Reading an antibody interface with a DUF4476 domain

The starting design is an antibody Fv, with a heavy chain (HC) and a light chain (LC), set against a largely helical DUF4476 domain-containing protein from Adineta steineri. All structures and binding changes described here are a computational model's predictions, not observations.

Target: MNSYIFNNLINFSGKNGSIAEKLEIMKIAIGACGGITTSQLVQLMQFLPSDDDKLELAKTAYGYVRDPDSYYTNVGEAFSYDDTQAQLHAYIHRY

Starting design: VH: EVQLVESGGGLVKPGGSLKLSCTASGFTFSLRFMSWVRQTPEKRLEWVAFINADSNLIYYPDTVKGRFTISRDNAENTLYLQMSSLKSEDTAIYYCARSNQFLMQYWGLGTTLTVSS VL: DIQMTQSPSSLSASLGGRVTITCKASQDVSKLLAWYQHKPGKGPRLLIHYTNKLHPGIPSRFSGSGSGRDYSFSISNLEPEDVATYYCLQYYNGSSFGAGTKLELK

Predicted starting complex, target first:
């Protein structure tokens, strides 16, 4: 994601507001901006209070990740629970 | 294993300055948000600073705003708290914490600041 | 700022028993409520986040519940290592801690 667009998104994510609204804006921005790095994705995940919300964002971002070799290592570290990390792994390998 | 080790606490006179350090290991420090939290002599916990991974999102409560500066060196896996214009009310144990925005997930052992004449 | 009212300030209970601690927020915190254990000479330990989610490695005898402004934390089958001070934290808007509850065993 372009650094100017990412900085605007990180500032929005840091403000008071609905978690559901933040999650939807993150998902829209990832889809509209033609990709995201795993570093950028992990930062966005840290504004989401639950592993369920983090997982939804990670699933949405998977097809847009520009550095896919770092995906499981960096994104997996952002979850609180090994079960959530296992759910992400199962989602990605369902094909 | 996540480890956070604070240092730099001591005895300072009112109006003085002190810089705290926190070294981190067991996680990718450069990707994680960090906070400072203090425990007063009355055993109250008070959040005092937050910094994101790139140091471009920083928050302070009004009680320390303008006097405290949080910073980080991602190459050295180190978090800092520069404190100035210190008051007796700043006497506390200061903890370094790895955080998701405002939730502290892992904490250090703390370093003690005493502000006394 | 969101103020947290934690009750009781102290309590004493028997080994193997159950205790409950409450926190009331000055406004709705949307389940963004955590519980910490703190022992002298150590850093605080996250027990529960998001009202009722156990942090990794925390035993299931610790539990939490609540919604809106009203939240509860319980310890069942009390053990000697549970002697500590316990704090709630809201993290909906900034970070605000309750005043703490000192737990002692009889």
């Amino acid at each position: 994601m372009n650094s100017y667009i990412f900085n605007n998104l990180i500032n929005f994510s840091g403000k008071n507001g609905s978690i559901a609204e933040k999650l939807e804006i993150m998902k829209i921005a990832i889809g509209a901006c033609g990709g995201i790095t795993t570093s950028q994705l992990v930062q966005l995940m840290q504004f989401l209070p639950s592993d369920d919300d983090k997982l939804e964002l990670a699933k949405t971002a998977y097809g847009y990740v520009r550095d896919p070799d770092s995906y499981y290592t960096n994104v997996g570290e952002a979850f609180s629970y090994d079960d959530t990390q296992a759910q992400l792994h199962a989602y990605i390998h369902r094909y | 294993e996540v480890q956070l080790v604070e240092s730099g606490g001591g005895l300072v006179k009112p109006g003085g300055s002190l810089k705290l350090s926190c070294t981190a290991s067991g996680f990718t420090f450069s990707l994680r948000f960090m906070s400072w939290v203090r425990q007063t002599p009355e055993k109250r916990l008070e959040w005092v600073a937050f910094i994101n991974a790139d140091s471009n999102l920083i928050y302070y409560p009004d009680t320390v705003k303008g006097r405290f500066t949080i910073s980080r060196d991602n190459a050295e896996n180190t978090l800092y708290l520069q404190m100035s214009s210190l008051k007796s009310e700043d006497t506390a144990i200061y903890y370094c914490a790895r955080s998701n925005q405002f939730l502290m997930q892992y904490w250090g052992l703390g370093t003690t600041l005493t502000v006394s004449s | 700022d969101i103020q947290m009212t934690q009750s009781p300030s102290s309590l004493s209970a028997s080994l193997g028993g159950r205790v409950t601690i409450t926190c009331k927020a000055s406004q709705d915190v949307s389940k963004l409520l955590a519980w910490y254990q703190h022992k002298p000479g150590k850093g605080p330990r996250l027990l529960i986040h998001y009202t009722n989610k156990l942090h990794p490695g925390i035993p299931s005898r610790f539990s939490g519940s609540g919604s809106g402004r009203d939240y509860s934390f319980s310890i069942s089958n009390l053990e000697p290592e549970d002697v500590a001070t316990y704090y709630c934290l809201q993290y909906y808007n900034g970070s605000s801690f309750g005043a703490g509850t000192k737990l002692e065993l009889k």

Numbering runs sequentially along each chain, without an antibody scheme. The three HC loops gather around target Q43, Q46 and F47, and reach out to target N7, N74 and E77. The LC meets target loops at N16, P49, S50, S80 and Y81. Each variant is made from, and compared with, the best design so far, called the baseline.

What does HC N56→L do in CDR-H2?

Result: Predicted affinity falls. The asparagine hydrogen-bonds to target N7, whereas leucine has no polar group to offer and only grazes it. The bond from HC D54 to target Q43 also goes, suggesting that this edge depends on polar pairing.

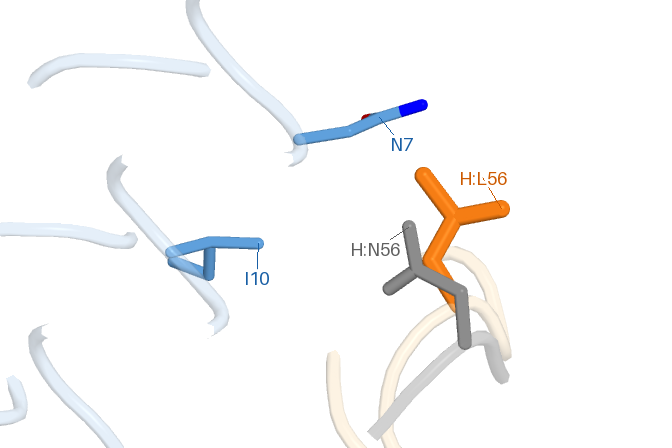
HC N56→L beside target N7 and I10, with the old side chain gray, the new one orange and target residues blue. Here and below, any dashes link polar atoms that lie close in one sampled model; the discussion ignores those that don't recur across predictions.

How does LC N93→S fare in CDR-L3?

Result: The calculation favors it, and it becomes the baseline. Asparagine rests against target N16, while the shorter serine forms a hydrogen bond with it, a plausible source of the gain.

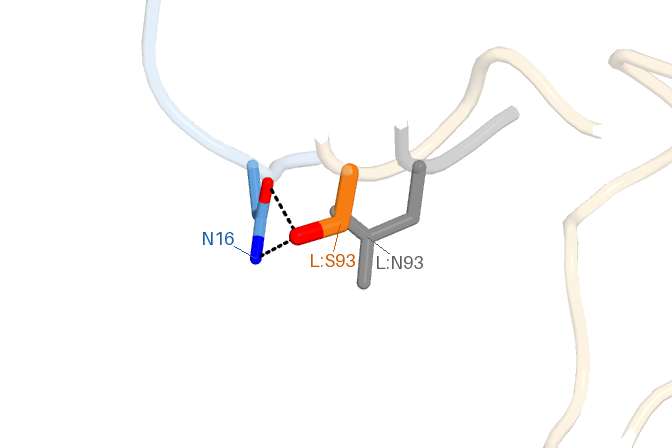
LC N93→S beside target N16.

What follows from HC L31→I in CDR-H1?

Result: It ranks lower. Isoleucine keeps leucine's contacts with target S39 and N74 and its backbone bond to target Q46, and adds target V42. However, HC N52 loses its bond to target Q43, and LC Y50 leaves target S50. Branching nearer the backbone may shift how the antibody sits.

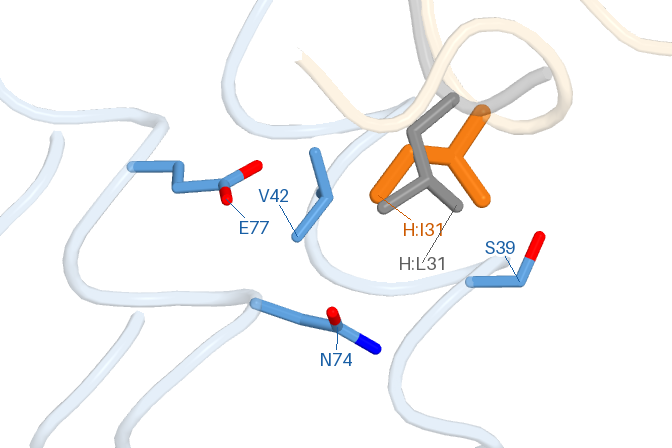
HC L31→I with target S39, V42, N74 and E77.

What about HC D54→V together with LC L32→V?

Result: Predicted affinity is about level, and the baseline stays. HC D54 and N52 both lose bonds to target Q43, LC position 32 moves from target P49 to I19, and LC Y50 leaves target S50. In return, HC N100 bonds to target K54 and the L48 backbone, and LC Y91 meets target P49. The gains and losses appear to cancel.

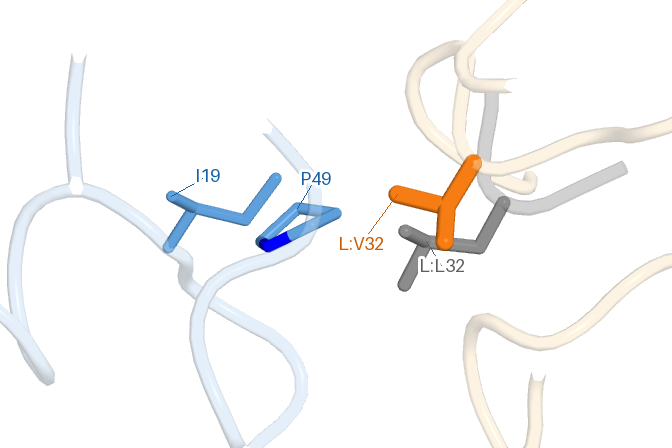
LC L32→V with target I19 and P49.

How does HC R32→S with LC Y92→Q compare?

Result: The pair is strongly disfavored by the calculation. Arginine lies along target Q46 and hydrogen-bonds to it, while serine holds no lasting contact. HC L31 and F33 also lose their backbone bonds to that residue. The new LC glutamine bonds to target N16, where tyrosine only rested. Disruption around target Q46 is the likelier cause, though neither change is tested alone.

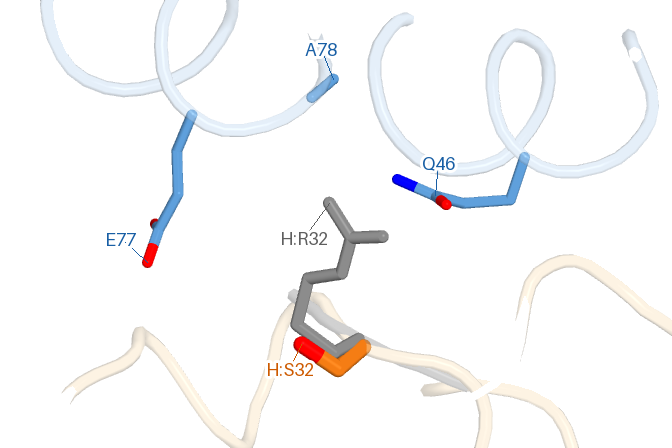
HC R32→S with target Q46, E77 and A78.

What happens with HC F33→S and HC N56→S?

Result: Predicted affinity falls sharply, and the model cannot place the antibody reliably. The phenylalanine ring had covered target Q43, Q46 and F47, and the asparagine had bonded to target N7. Losing a large central ring could leave a hollow, but the second change may contribute.

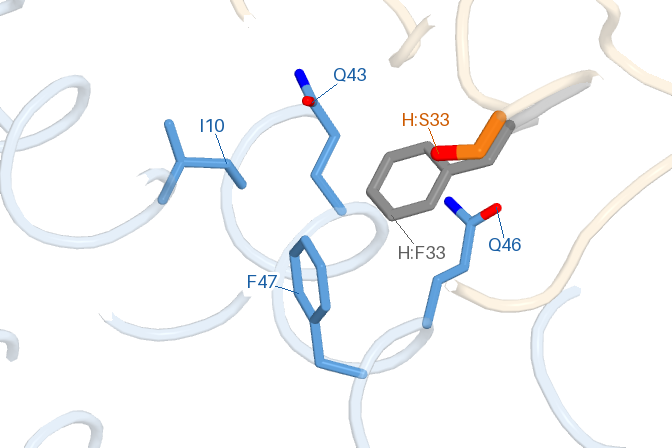
HC F33→S, laid onto the earlier design's pose, with target I10, Q43, Q46 and F47.

What is the effect of HC N56→I plus HC Q101→D?

Result: They are expected to hurt badly. Isoleucine touches target N7 without the hydrogen bond. Aspartate, in CDR-H3, keeps glutamine's backbone bond to target Q46 and its contact with target F47, but may pay for placing charge against that ring. HC R32 also stops lying along target Q46, and HC D54 loses its bond to target Q43.

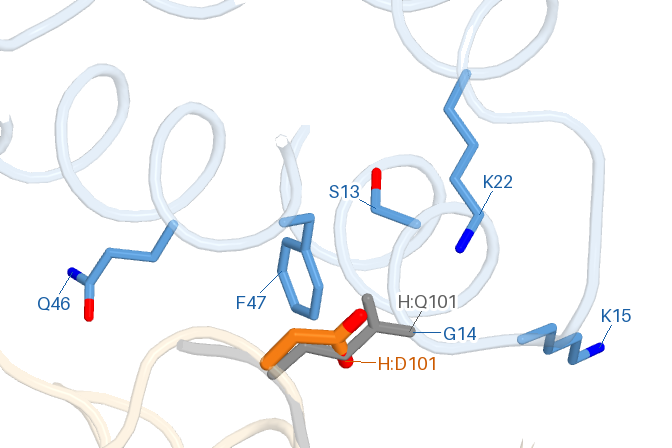
HC Q101→D with target S13, G14, K15, K22, Q46 and F47.

Where do HC T28→S and HC L31→N leave the design?

Result: It ranks far lower. Threonine bonds to target E77 through side chain and backbone, while serine scarcely reaches it. Asparagine trades leucine's contact with target N74 for V42, putting a polar amide against a hydrophobic side chain. HC N52 and D54 lose their bonds to target Q43. Either change could be responsible.

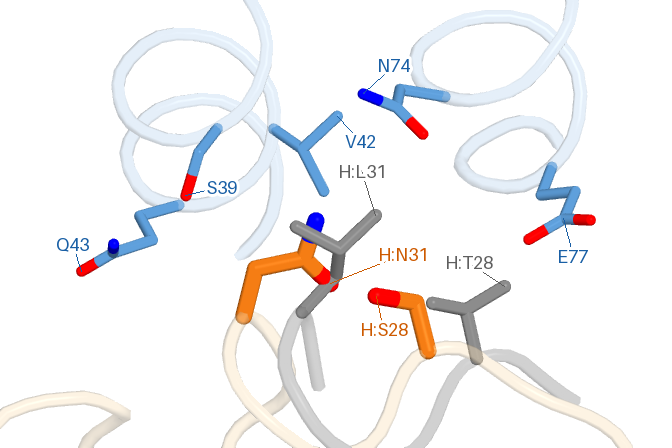
HC T28→S and L31→N with target S39, V42, Q43, N74 and E77.

What do LC L33→V and LC G94→Y bring?

Result: Predicted affinity rises, and both are carried forward. Neither leucine nor valine at LC position 33 engages the target, and the tyrosine only brushes target N16, where glycine made no lasting contact. Elsewhere, HC N100 gains a bond to the target L48 backbone. The effect may be indirect, through loop shape, since the changed residues' own contacts explain little.

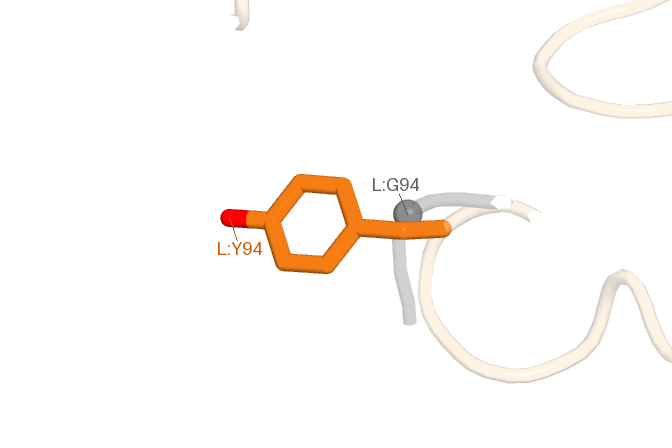
LC G94→Y, with no target residue close enough to be drawn.

How does HC L31→S fare?

Result: The calculation strongly disfavors it. Serine keeps the backbone bond to target Q46 but exchanges target S39 and N74 for V42. HC R32 loses its hold on target Q46, and HC N52 its bond to target Q43. Leucine's particular shape seems to help seat neighboring residues.

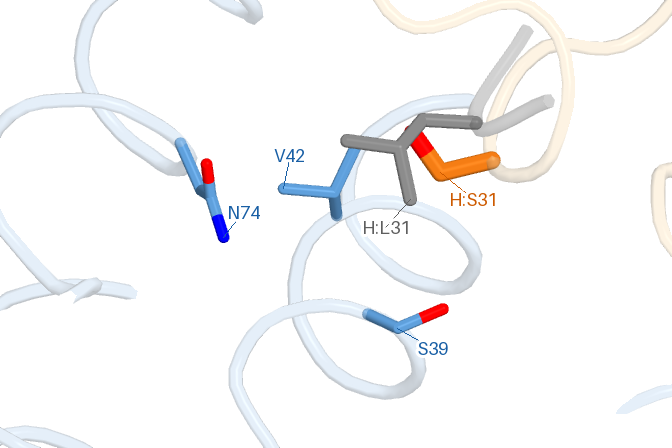
HC L31→S with target S39, V42 and N74.

What comes of HC F33→P with LC L54→Y?

Result: The variant ranks far lower, with no dependable binding arrangement. Proline removes the ring lying over target Q43, Q46 and F47, and lacks the backbone NH that could bond to target Q46. LC L54 had made a backbone bond to target Y81. The proline is a natural suspect, but its effect is not isolated.

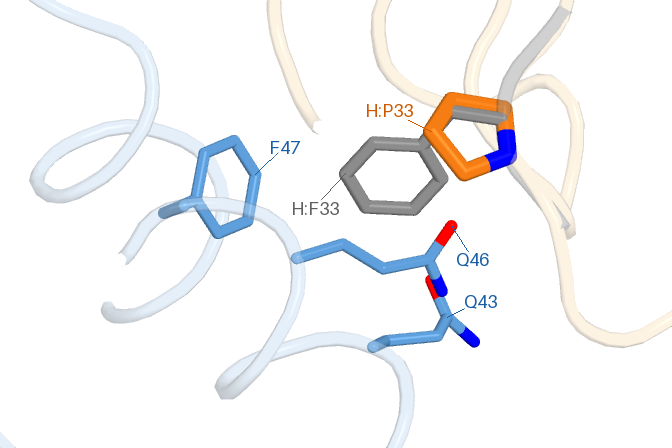
HC F33→P, laid onto the earlier design's pose, with target Q43, Q46 and F47.

What about HC R32→D alongside LC Y50→W?

Result: Predicted affinity drops steeply, and the antibody's placement becomes uncertain. Aspartate replaces the long arginine that held target Q46 and would bring negative charge near target E77. Tryptophan adds bulk where tyrosine fitted against target P49 and S50. Repulsion and crowding are both possible explanations.

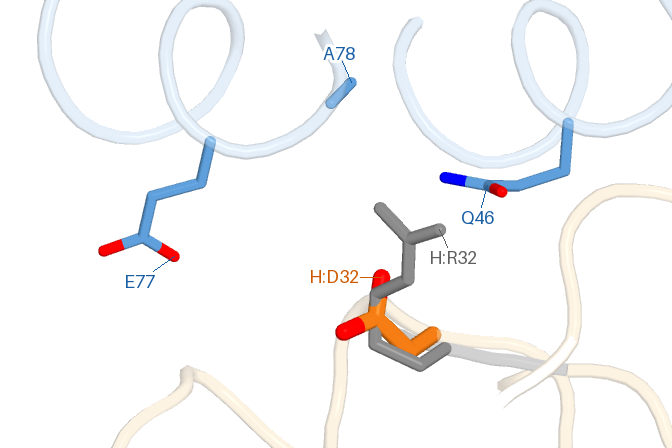
HC R32→D with target Q46, E77 and A78.

What does LC S93→T do?

Result: The ranking is essentially unchanged, so serine stays. Threonine keeps the hydroxyl bond to target N16 and adds close contact with it, while HC Q101 loses a bond to the target G14 backbone. The extra methyl group appears to be tolerated without net benefit.

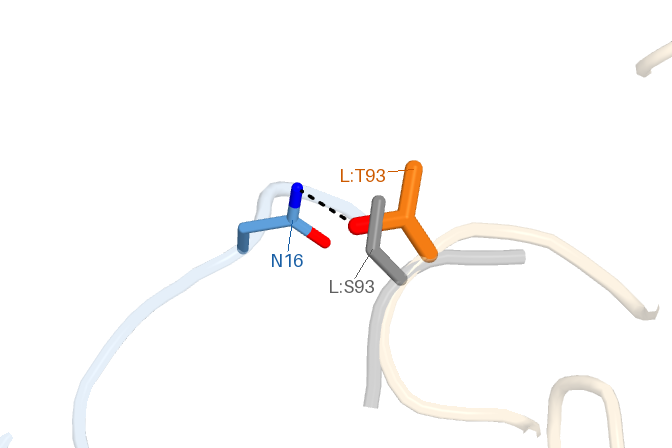
LC S93→T beside target N16.

How does LC H55→P compare in CDR-L2?

Result: It is expected to hurt greatly. Both residues only skim target Y81, so direct contact does not explain the drop. HC R32 lets go of target Q46, and HC N100 loses its bond to the target L48 backbone. Proline may reshape the loop and disturb how the two chains meet the target.

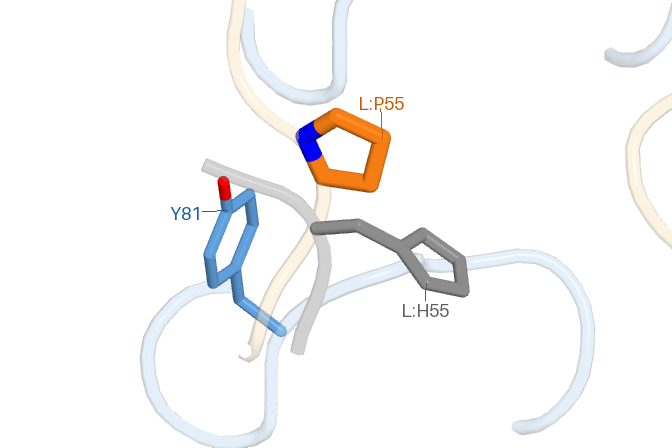
LC H55→P beside target Y81.

What follows from HC S99→T with LC S93→N?

Result: The pair ranks higher and becomes the baseline. Threonine, like serine, hardly contacts target Q46. The restored asparagine rests against target N16 without serine's hydrogen bond. HC Q101 loses its bond to the target G14 backbone, and LC Y50 leaves target P49, so contacts do not account for the gain. Since serine was favored earlier at LC position 93, threonine may be helping by steadying CDR-H3, but it is never tested alone.

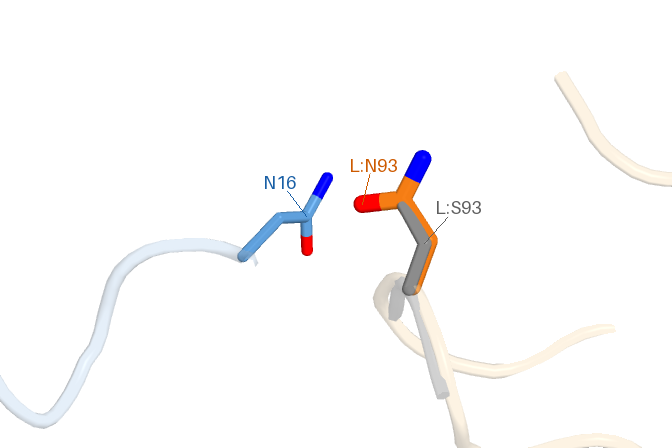
LC S93→N beside target N16.

What happens with HC L31→Y and HC L57→V?

Result: Predicted affinity falls a long way. Tyrosine keeps leucine's contacts and adds target V42, but the shorter valine retains only target I10, giving up N11 and F47. HC Y59 loses its bond to the target G14 backbone, and HC N100 its bonds to the target Q46 and L48 backbone. Extra bulk at one site and reduced reach at the other could both matter.

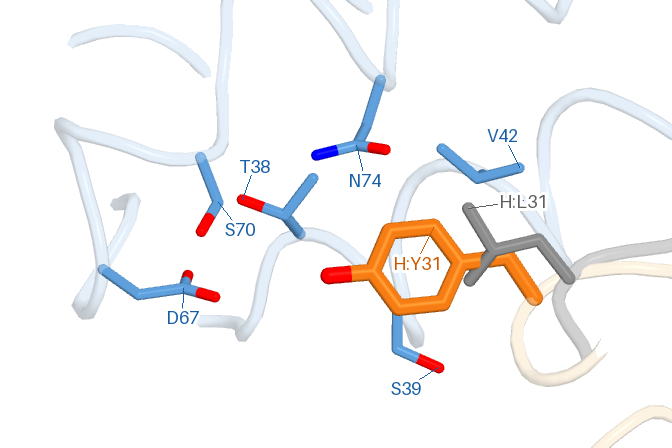
HC L31→Y with target T38, S39, V42, D67, S70 and N74.

The best design carries HC S99→T, LC L33→V and LC G94→Y, with LC N93 back as it began. It ranks far above the start, and its interface is predicted with confidence.

Final design: VH: EVQLVESGGGLVKPGGSLKLSCTASGFTFSLRFMSWVRQTPEKRLEWVAFINADSNLIYYPDTVKGRFTISRDNAENTLYLQMSSLKSEDTAIYYCARTNQFLMQYWGLGTTLTVSS VL: DIQMTQSPSSLSASLGGRVTITCKASQDVSKLVAWYQHKPGKGPRLLIHYTNKLHPGIPSRFSGSGSGRDYSFSISNLEPEDVATYYCLQYYNYSSFGAGTKLELK

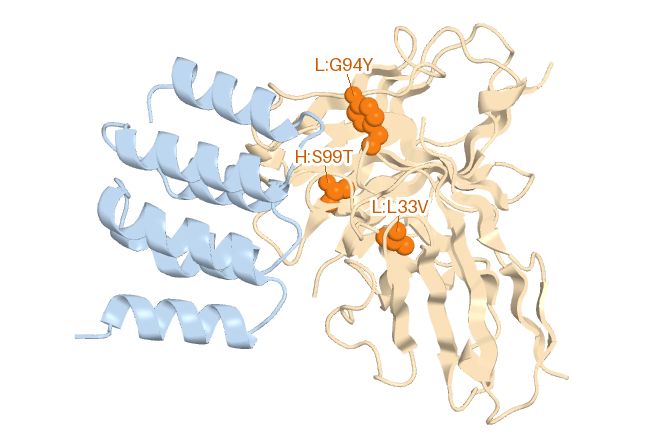
The whole final complex, with the target pale blue, the binder pale orange and side chains that differ from the start as orange spheres.

The predictions favor a binder centered on target Q43, Q46 and F47. That core appears to want an aromatic ring at HC F33, a long hydrogen-bond donor at HC R32, and neutral amides at HC N100 and Q101. Leucine is favored at HC position 31, where every replacement tried adds contact with target V42 yet belongs to a lower-ranking variant. HC L57 supplies hydrophobic reach toward target I10 and F47.

Around the core, the favored designs keep polar partners: HC T28 for target E77, HC N56 for target N7, and HC N52 and D54 for target Q43, though the last two bonds can be traded for others. Small polar side chains suit LC position 93, opposite target N16. The calculations argue against shrinking the core side chains, introducing acids at HC position 32 or 101, or placing proline at HC position 33 or LC position 55, although much of that evidence comes from paired changes. The retained changes all lie at positions with little direct contact, suggesting that the room for predicted improvement is in the residues supporting the interface.